Reworking a nanobody against a RelE/ParE family toxin from Aurantimicrobium

The site on this toxin poses a mixed chemical problem. Greasy side chains from strands and helices form a patch that wants to be covered, but acidic and basic residues are scattered around and through it. A binder has to bury the greasy part while giving each charge a suitable partner. The target is a type II toxin-antitoxin system RelE/ParE family toxin from Aurantimicrobium, and the binder is a nanobody, a single antibody domain that makes contact mainly through three loops, CDR1, CDR2 and CDR3. The structures here are computed, and every effect on binding comes from a model's scoring of its own predicted interface; nothing was measured.

Target sequence: MTTTIPWIFYVSEVGRPVVQREIEKLKLDRYELVVFERVLLRLEAQDSTWHDSTYLGREIWEARIRLINRQVRVLYSMELEERIHLALLAAVKKTQKVPQQWITLALARRSSWRSRMDERD

Starting binder sequence: DVQLVESGGGLVQPGGSLRLSCAASGRWFDNGPIGWFRQAPGKEREFVVAISASGSTEDAVSLEGRFTISRDNAKNTVYLQINSLRPEDTAVYYCASPRFGIGGDLYDEEEYYYWGQGTLVTVSS

Residues are numbered sequentially along each chain, not by an antibody scheme. In the starting model, the binder's Phe100 and Ile102, both in CDR3, covered the greasy patch, which includes the target's Trp7, Phe9, Leu33, Phe36, Leu40 and Leu41. Around it, the binder's Arg99 paired with the target's Glu44, and its Asp105 and Asp108 paired with the target's Arg30. CDR1 and CDR2 lay along the target's Pro17, Gln20 and Glu24. This design was the first baseline, and each candidate was compared with the best design so far.

So here's the deal with the G104T variant: it was predicted to bind the target better. Residue 104 is in CDR3, where glycine only grazed the target's Leu33. Threonine rested against the target's Leu28, in a loop next to the Arg30 helix. The likely reason is simply size, since glycine has no side chain to offer and threonine has a small one. G104T was carried into the new baseline.

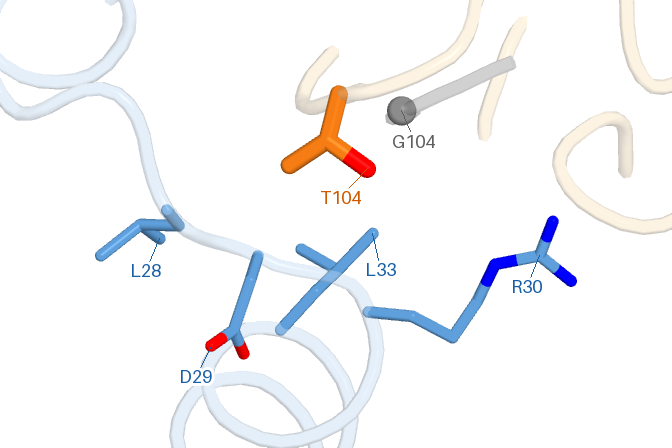
Close-up of G104T, with the old side chain in gray, the new one in orange and the target's Leu28, Asp29, Arg30 and Leu33 in blue. Here and below, any dashes link polar atoms that lie close in one sampled model; the description keeps to bonds found in a majority of the models.

Carrying N31Y, the binder was expected to attach to the target with about equal firmness. In CDR1, Asn31 had used its side chain to hydrogen-bond the backbone of the target's Gly15, and it also touched Pro17. Tyrosine gave up that hydrogen bond and lay against the target's Val11 and Pro17 instead. One polar contact was exchanged for more greasy contact, and the two may roughly cancel. The baseline kept Asn31.

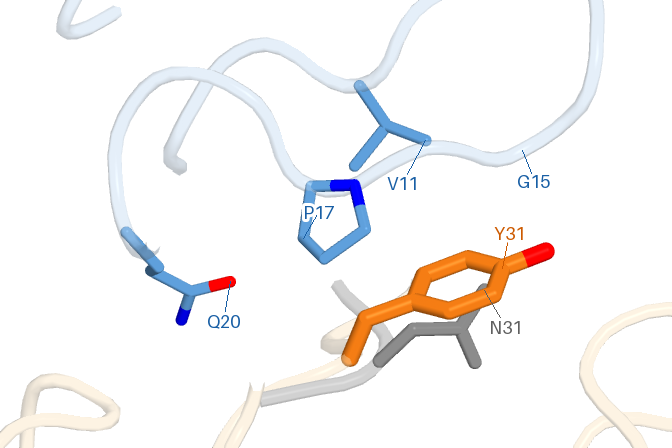
Close-up of N31Y, with the target's Val11, Gly15, Pro17 and Gln20.

With F100S, the association of this binder with the target seemed, in the model, to deteriorate badly. Phe100 in CDR3 had covered the target's Trp7, Phe9, Leu40 and Leu41, along with parts of Glu37 and Glu44. With serine, the model could not settle on a trustworthy placement, so there are no new contacts to interpret. Serine is small and polar, a poor replacement for a large aromatic side chain over a greasy patch, and that probably explains much of the loss. Phe100 stayed.

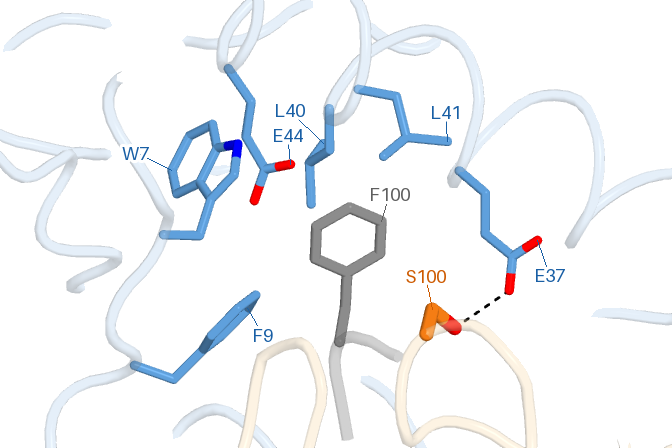
Close-up of F100S, with the target's Trp7, Phe9, Glu37, Leu40, Leu41 and Glu44.

So here's the deal with the N31S/F100L variant: it was predicted to bind the target better. Ser31, in CDR1, lost the hydrogen bond to Gly15 and only skimmed the target's Pro17 and Gln20. Leu100, in CDR3, kept its hold on Glu37, Leu40 and Leu41 but withdrew from Trp7, Phe9 and Glu44. The model also lost the Arg99 salt bridge with Glu44 and the contact between Ile102 and Phe9. On paper that is a list of losses, so the contacts don't explain the gain, and this candidate alone can't say which mutation produced it. Both joined the baseline.

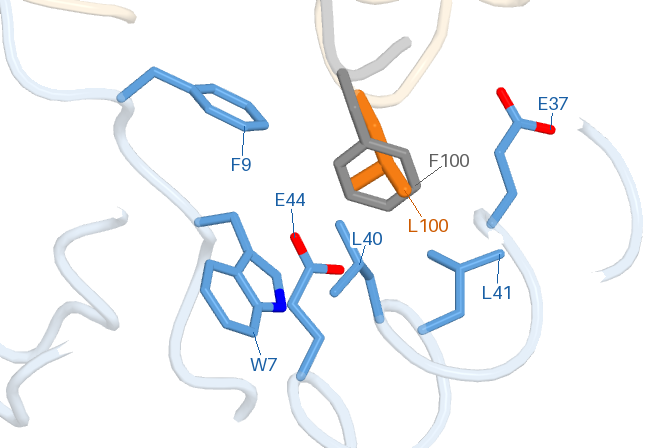
Close-up of F100L from this pair, with the target's Trp7, Phe9, Glu37, Leu40, Leu41 and Glu44.

Carrying S52G, the binder was expected to attach to the target less firmly. Residue 52 is in CDR2 and only brushed the target's Glu24, both as serine and as glycine. Elsewhere, Arg27 and Trp28 gained contacts with the target's Pro6, Ile8 and Phe9, while Ser54 came away from Arg21. Glycine makes a backbone more flexible, so the mutation may have loosened CDR2, though the contacts don't show this directly. Ser52 was kept.

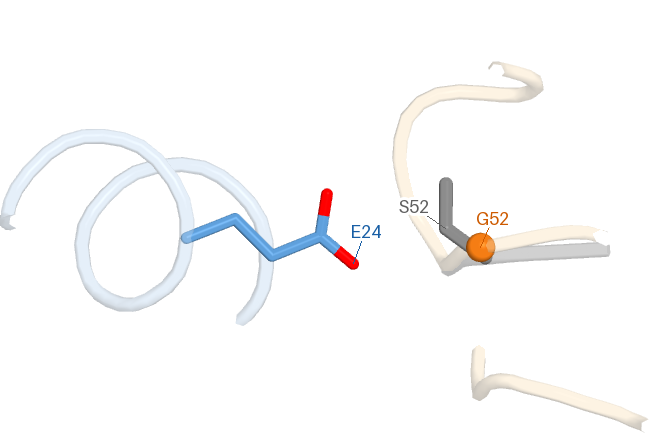
Close-up of S52G, with the target's Glu24.

With D30E/D108P, the association of this binder with the target seemed, by prediction, to deteriorate. Asp30, in CDR1, had no lasting contact in this baseline, whereas Glu30 reached the target's Ile8 and Phe9 and hydrogen-bonded the backbone of Phe9. Asp108, in CDR3, had formed a salt bridge with the target's Arg30; Pro108 could only lean against that arginine. The binder's Glu110 lost its own salt bridge with Arg30 as well. Removing negative charge from around an arginine is a plausible cause, but the pair doesn't separate the two mutations. Neither was kept.

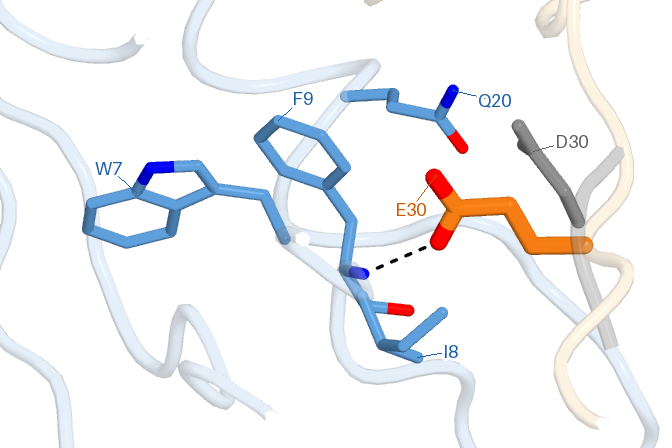
Close-up of D30E from this pair, with the target's Trp7, Ile8, Phe9 and Gln20.

So here's the deal with the G32R/I102V variant: it was predicted to bind the target far worse. Gly32, in CDR1, sat close to the target's Gln20. Ile102, in CDR3, filled a greasy space between the target's Ile23, Leu33 and Phe36. The model gave no dependable placement for the double mutant, so its contacts can't be read. Arginine brings both bulk and charge to a spot that had held no side chain, which may be the larger disturbance, since valine is only slightly smaller than isoleucine. The baseline was unchanged.

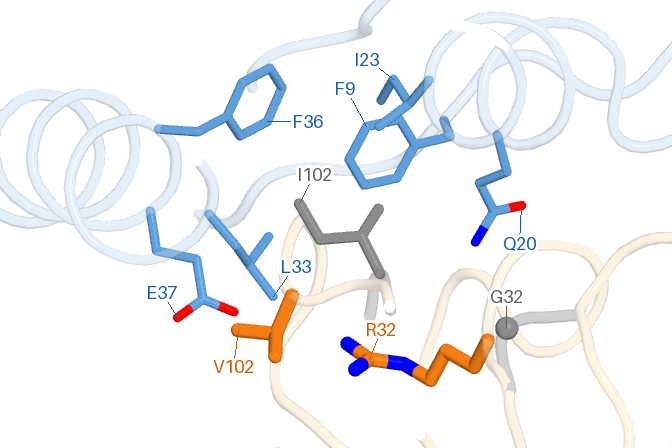
Close-up of G32R and I102V, the variant laid onto the earlier design's pose, with the target's Phe9, Gln20, Ile23, Leu33, Phe36 and Glu37.

Carrying G103Y, the binder was expected to attach to the target less firmly. Gly103, in CDR3, had only grazed the target's Leu33. Tyr103 turned to the target's Glu24 instead, both hydrogen-bonding it and resting against it. But Glu24 was already a partner of CDR2, and Ser54 lost its backbone hydrogen bond to that glutamate as well as its contact with Arg21. The bulky newcomer probably displaced contacts that were worth more than those it made. Gly103 was retained.

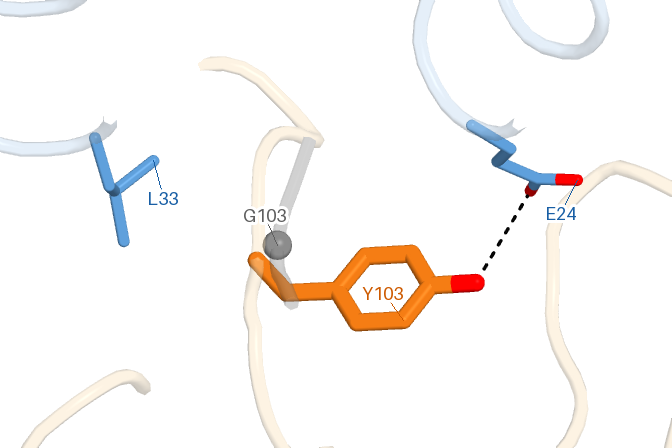
Close-up of G103Y, with the target's Glu24 and Leu33.

With G101N/D108P, the association of this binder with the target seemed, in the model, to deteriorate severely. Both residues are in CDR3. Gly101 had made a backbone hydrogen bond to the target's Gln20; Asn101 used its side chain for that bond and also lay against Phe9. Pro108 again replaced a salt bridge to Arg30 with simple contact. The whole binder shifted, and some contacts appeared, including a salt bridge between Arg99 and Glu44. They evidently didn't compensate in the prediction, and the lost charge pairing at Arg30 is one likely reason. Neither mutation was carried forward.

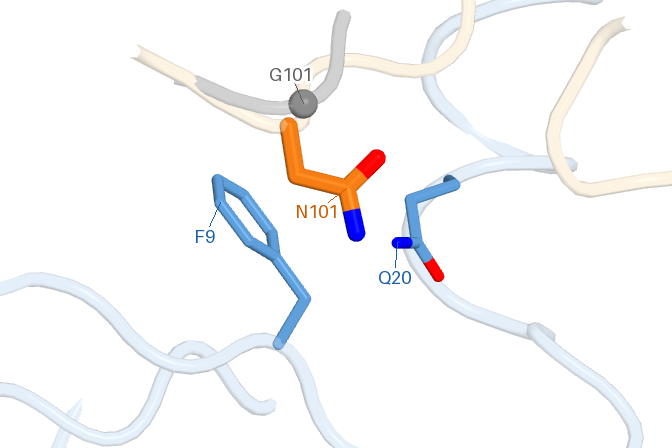
Close-up of G101N from this pair, with the target's Phe9 and Gln20.

So here's the deal with the S54G/I102G variant: it was predicted to bind the target far worse. Ser54, in CDR2, had hydrogen-bonded the target's Glu24 through both its backbone and its side chain, and had touched Arg21. Ile102 was still the greasy contact for Ile23, Leu33 and Phe36. With glycine at both positions, the model found no placement worth trusting. The pair removed a polar side chain and a greasy one together, which fits a large loss but doesn't divide the blame. Ser54 and Ile102 remained.

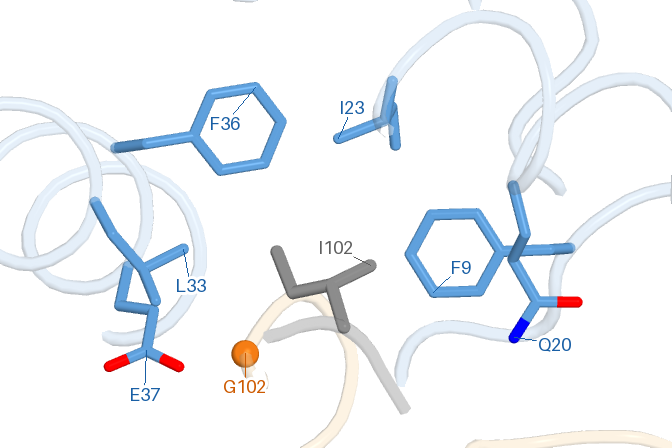
Close-up of I102G from this pair, the variant laid onto the earlier design's pose, with the target's Phe9, Gln20, Ile23, Leu33, Phe36 and Glu37.

Carrying W28Y/D105W, the binder was expected to attach to the target with about equal firmness. In CDR1, Trp28 had skimmed the target's Glu82, Ile84 and Arg120, while Tyr28 sat more squarely on Ile8, Glu82 and Ile84. In CDR3, Asp105 had been near Arg30, and Trp105 lay against it. Arg99 regained its salt bridge with Glu44, but Glu110 lost its one with Arg30. Gains and losses look balanced, and the effects of the two mutations can't be separated. The baseline stayed as it was.

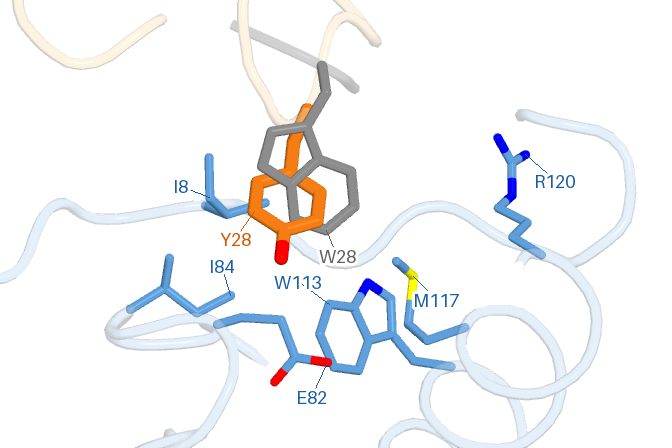
Close-up of W28Y from this pair, with the target's Ile8, Glu82, Ile84, Trp113, Met117 and Arg120.

With G101N/E111L, the association of this binder with the target seemed, by prediction, to improve. Asn101 kept the backbone hydrogen bond to the target's Gln20 that Gly101 had made. Glu111, at the far end of CDR3, had rested on Arg30; Leu111 only skimmed Arg30 and Leu33. Around them, Ser31 gained a backbone hydrogen bond to Gln20, and Arg99 again paired with Glu44, although Glu110 lost its salt bridge with Arg30. In the starting model Glu111 had also sat near the target's Glu37, so removing a like charge may have helped. The pair leaves credit unassigned, and both mutations entered the baseline.

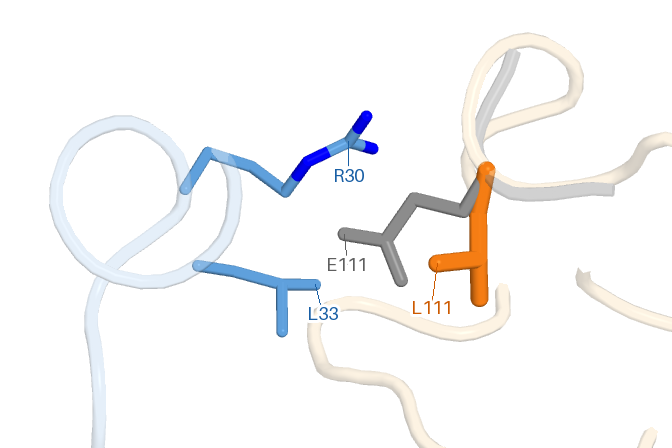
Close-up of E111L from this pair, with the target's Arg30 and Leu33.

So here's the deal with the D108P variant: it was predicted to bind the target far worse. This time the mutation was alone. Asp108 had paired with the target's Arg30, and Pro108 merely touched Arg30 and Leu33. Backbone hydrogen bonds from Ser31 to Gln20, and from Ala53 and Ser54 to Glu24, disappeared too. Proline has no charge to offer an arginine, and losing that salt bridge probably weakened the binder's hold more widely. Asp108 stayed.

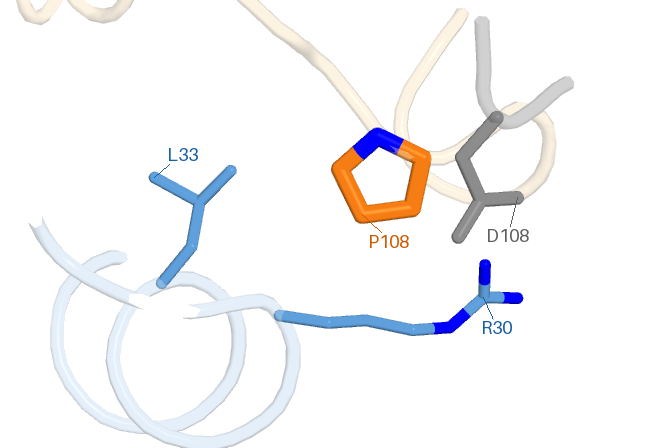
Close-up of D108P, the old binder laid onto the new pose, with the target's Arg30 and Leu33.

Carrying S54T, the binder was expected to attach to the target with about equal firmness. In CDR2, Thr54 kept both of serine's hydrogen bonds to the target's Glu24, one through the backbone and one through the side chain, and added contact with Arg21 and Glu24. Threonine has the same hydroxyl group as serine plus one methyl, so a small net effect is reasonable. Ser54 remained in the baseline.

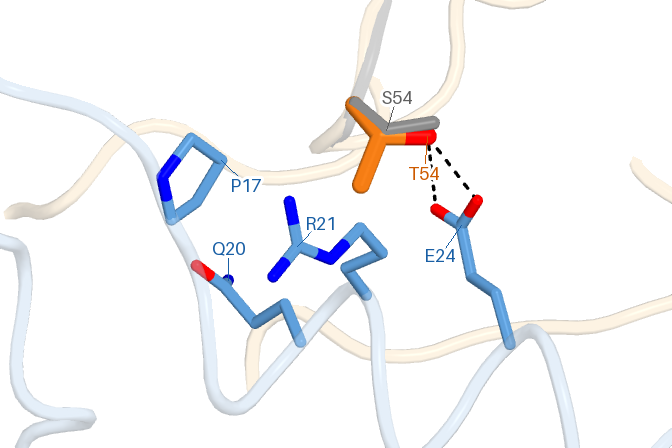
Close-up of S54T, with the target's Pro17, Gln20, Arg21 and Glu24.

With S54T/G103A, the association of this binder with the target seemed, in the model, to deteriorate severely. Thr54 touched Pro17, Gln20, Arg21 and Glu24 but kept only its side-chain hydrogen bond to Glu24. Ala103, in CDR3, grazed Leu33 just as glycine had. Backbone hydrogen bonds from Ser31 to Gln20 and from Ala53 to Glu24 vanished, as did the one from Thr104's side chain to the backbone of Leu28. Because S54T alone had been nearly neutral, suspicion falls on G103A or on the combination; even one extra methyl may not suit that bend of the loop. Neither mutation was adopted.

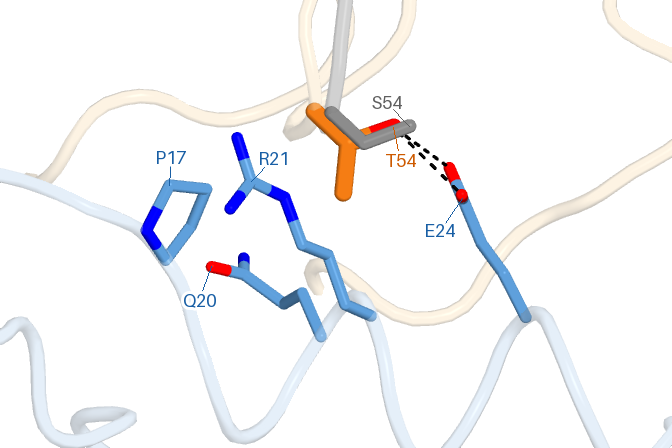
Close-up of S54T from the S54T/G103A pair, with the target's Pro17, Gln20, Arg21 and Glu24.

So here's the deal with the S31N variant: it was predicted to bind the target about the same. In CDR1, Ser31 had made a backbone hydrogen bond to the target's Gln20, while Asn31 only came near that residue. Losing the bond had little predicted effect, which suggests it contributed little by itself. Ser31 stayed.

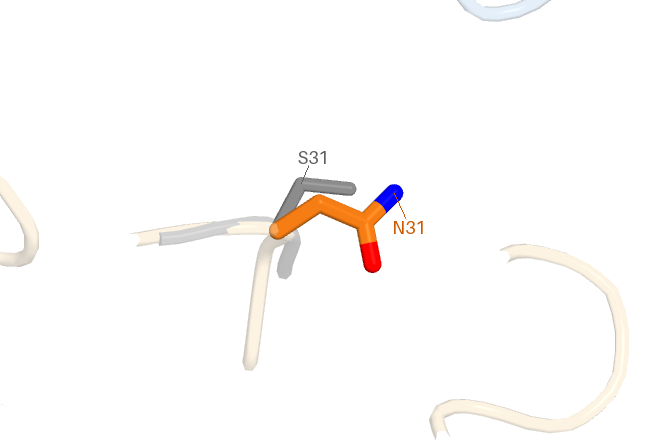
Close-up of S31N, where no target residue is close enough to be drawn.

Carrying G32R, the binder was expected to attach to the target much less firmly. Now tested alone, Arg32 found no lasting contact on the target. Backbone hydrogen bonds from Ala53 to Glu24 and from Asn101 to Gln20 were lost, along with Thr104's bond to Leu28, despite new greasy contacts from Leu100, Asn101 and Ile102. A long charged side chain without a partner probably pushed the neighboring loops out of place. Gly32 was kept.

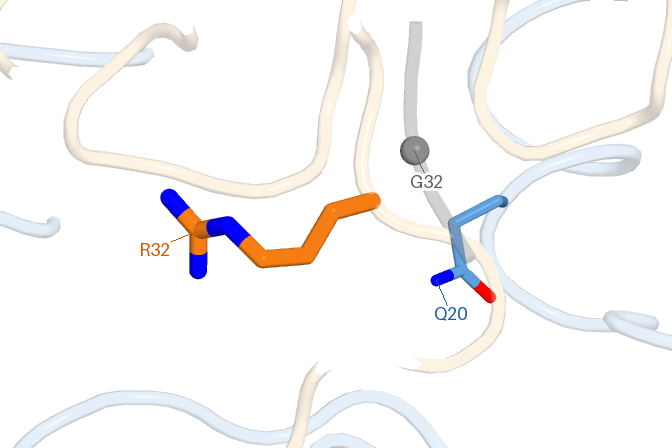
Close-up of G32R, with the target's Gln20.

The best design overall was therefore the one carrying N31S, F100L, G101N, G104T and E111L, and it was predicted to bind far better than the starting nanobody.

Final binder sequence: DVQLVESGGGLVQPGGSLRLSCAASGRWFDSGPIGWFRQAPGKEREFVVAISASGSTEDAVSLEGRFTISRDNAKNTVYLQINSLRPEDTAVYYCASPRLNIGTDLYDEELYYYWGQGTLVTVSS

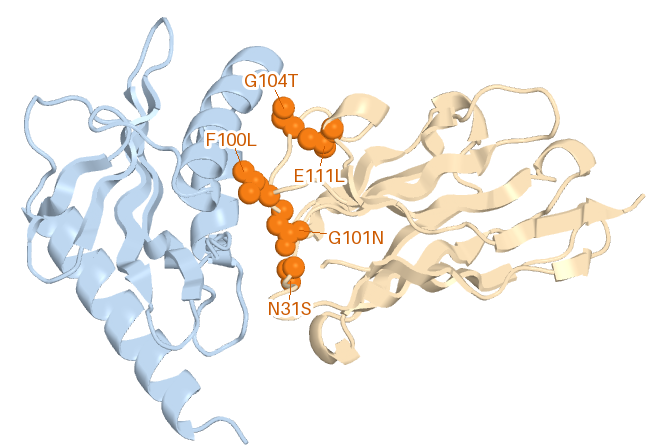
The whole final complex, with the target in pale blue, the binder in pale orange and the side chains that differ from the start as orange spheres.

What does this target want from a binder? The predictions favor a greasy side chain at position 100, over the target's Leu40 and Leu41: phenylalanine and leucine both served, and serine failed. Isoleucine at 102 fills the neighboring space by Leu33 and Phe36, though valine and glycine were tried there only alongside other mutations. Charges need opposite partners. Asp108 facing the target's Arg30 looks essential, since every candidate with proline there lost ground, including the one that tested it alone. Arg99 facing Glu44 is a sensible pairing to keep, but it was never mutated.

In CDR2, a small hydroxyl side chain at 54 suits Glu24, with serine and threonine about equal, and serine at 52 was favored over glycine. Threonine at 104 was favored over glycine. Asn101 and Leu111 were favored as a pair, so their separate value is unknown, and Asn101 did poorly beside D108P. Position 31 tolerated several polar or aromatic side chains.

The main thing to avoid is bulk where the loops pass close to the target. Arginine at 32 was strongly disfavored, and tyrosine at 103 was disfavored even though it made a new hydrogen bond. Alanine at 103 is also suspect, though it was tried only together with S54T. A new contact is worth having only if the backbone hydrogen bonds to Gln20 and Glu24 and the charge pairing at Arg30 survive alongside it.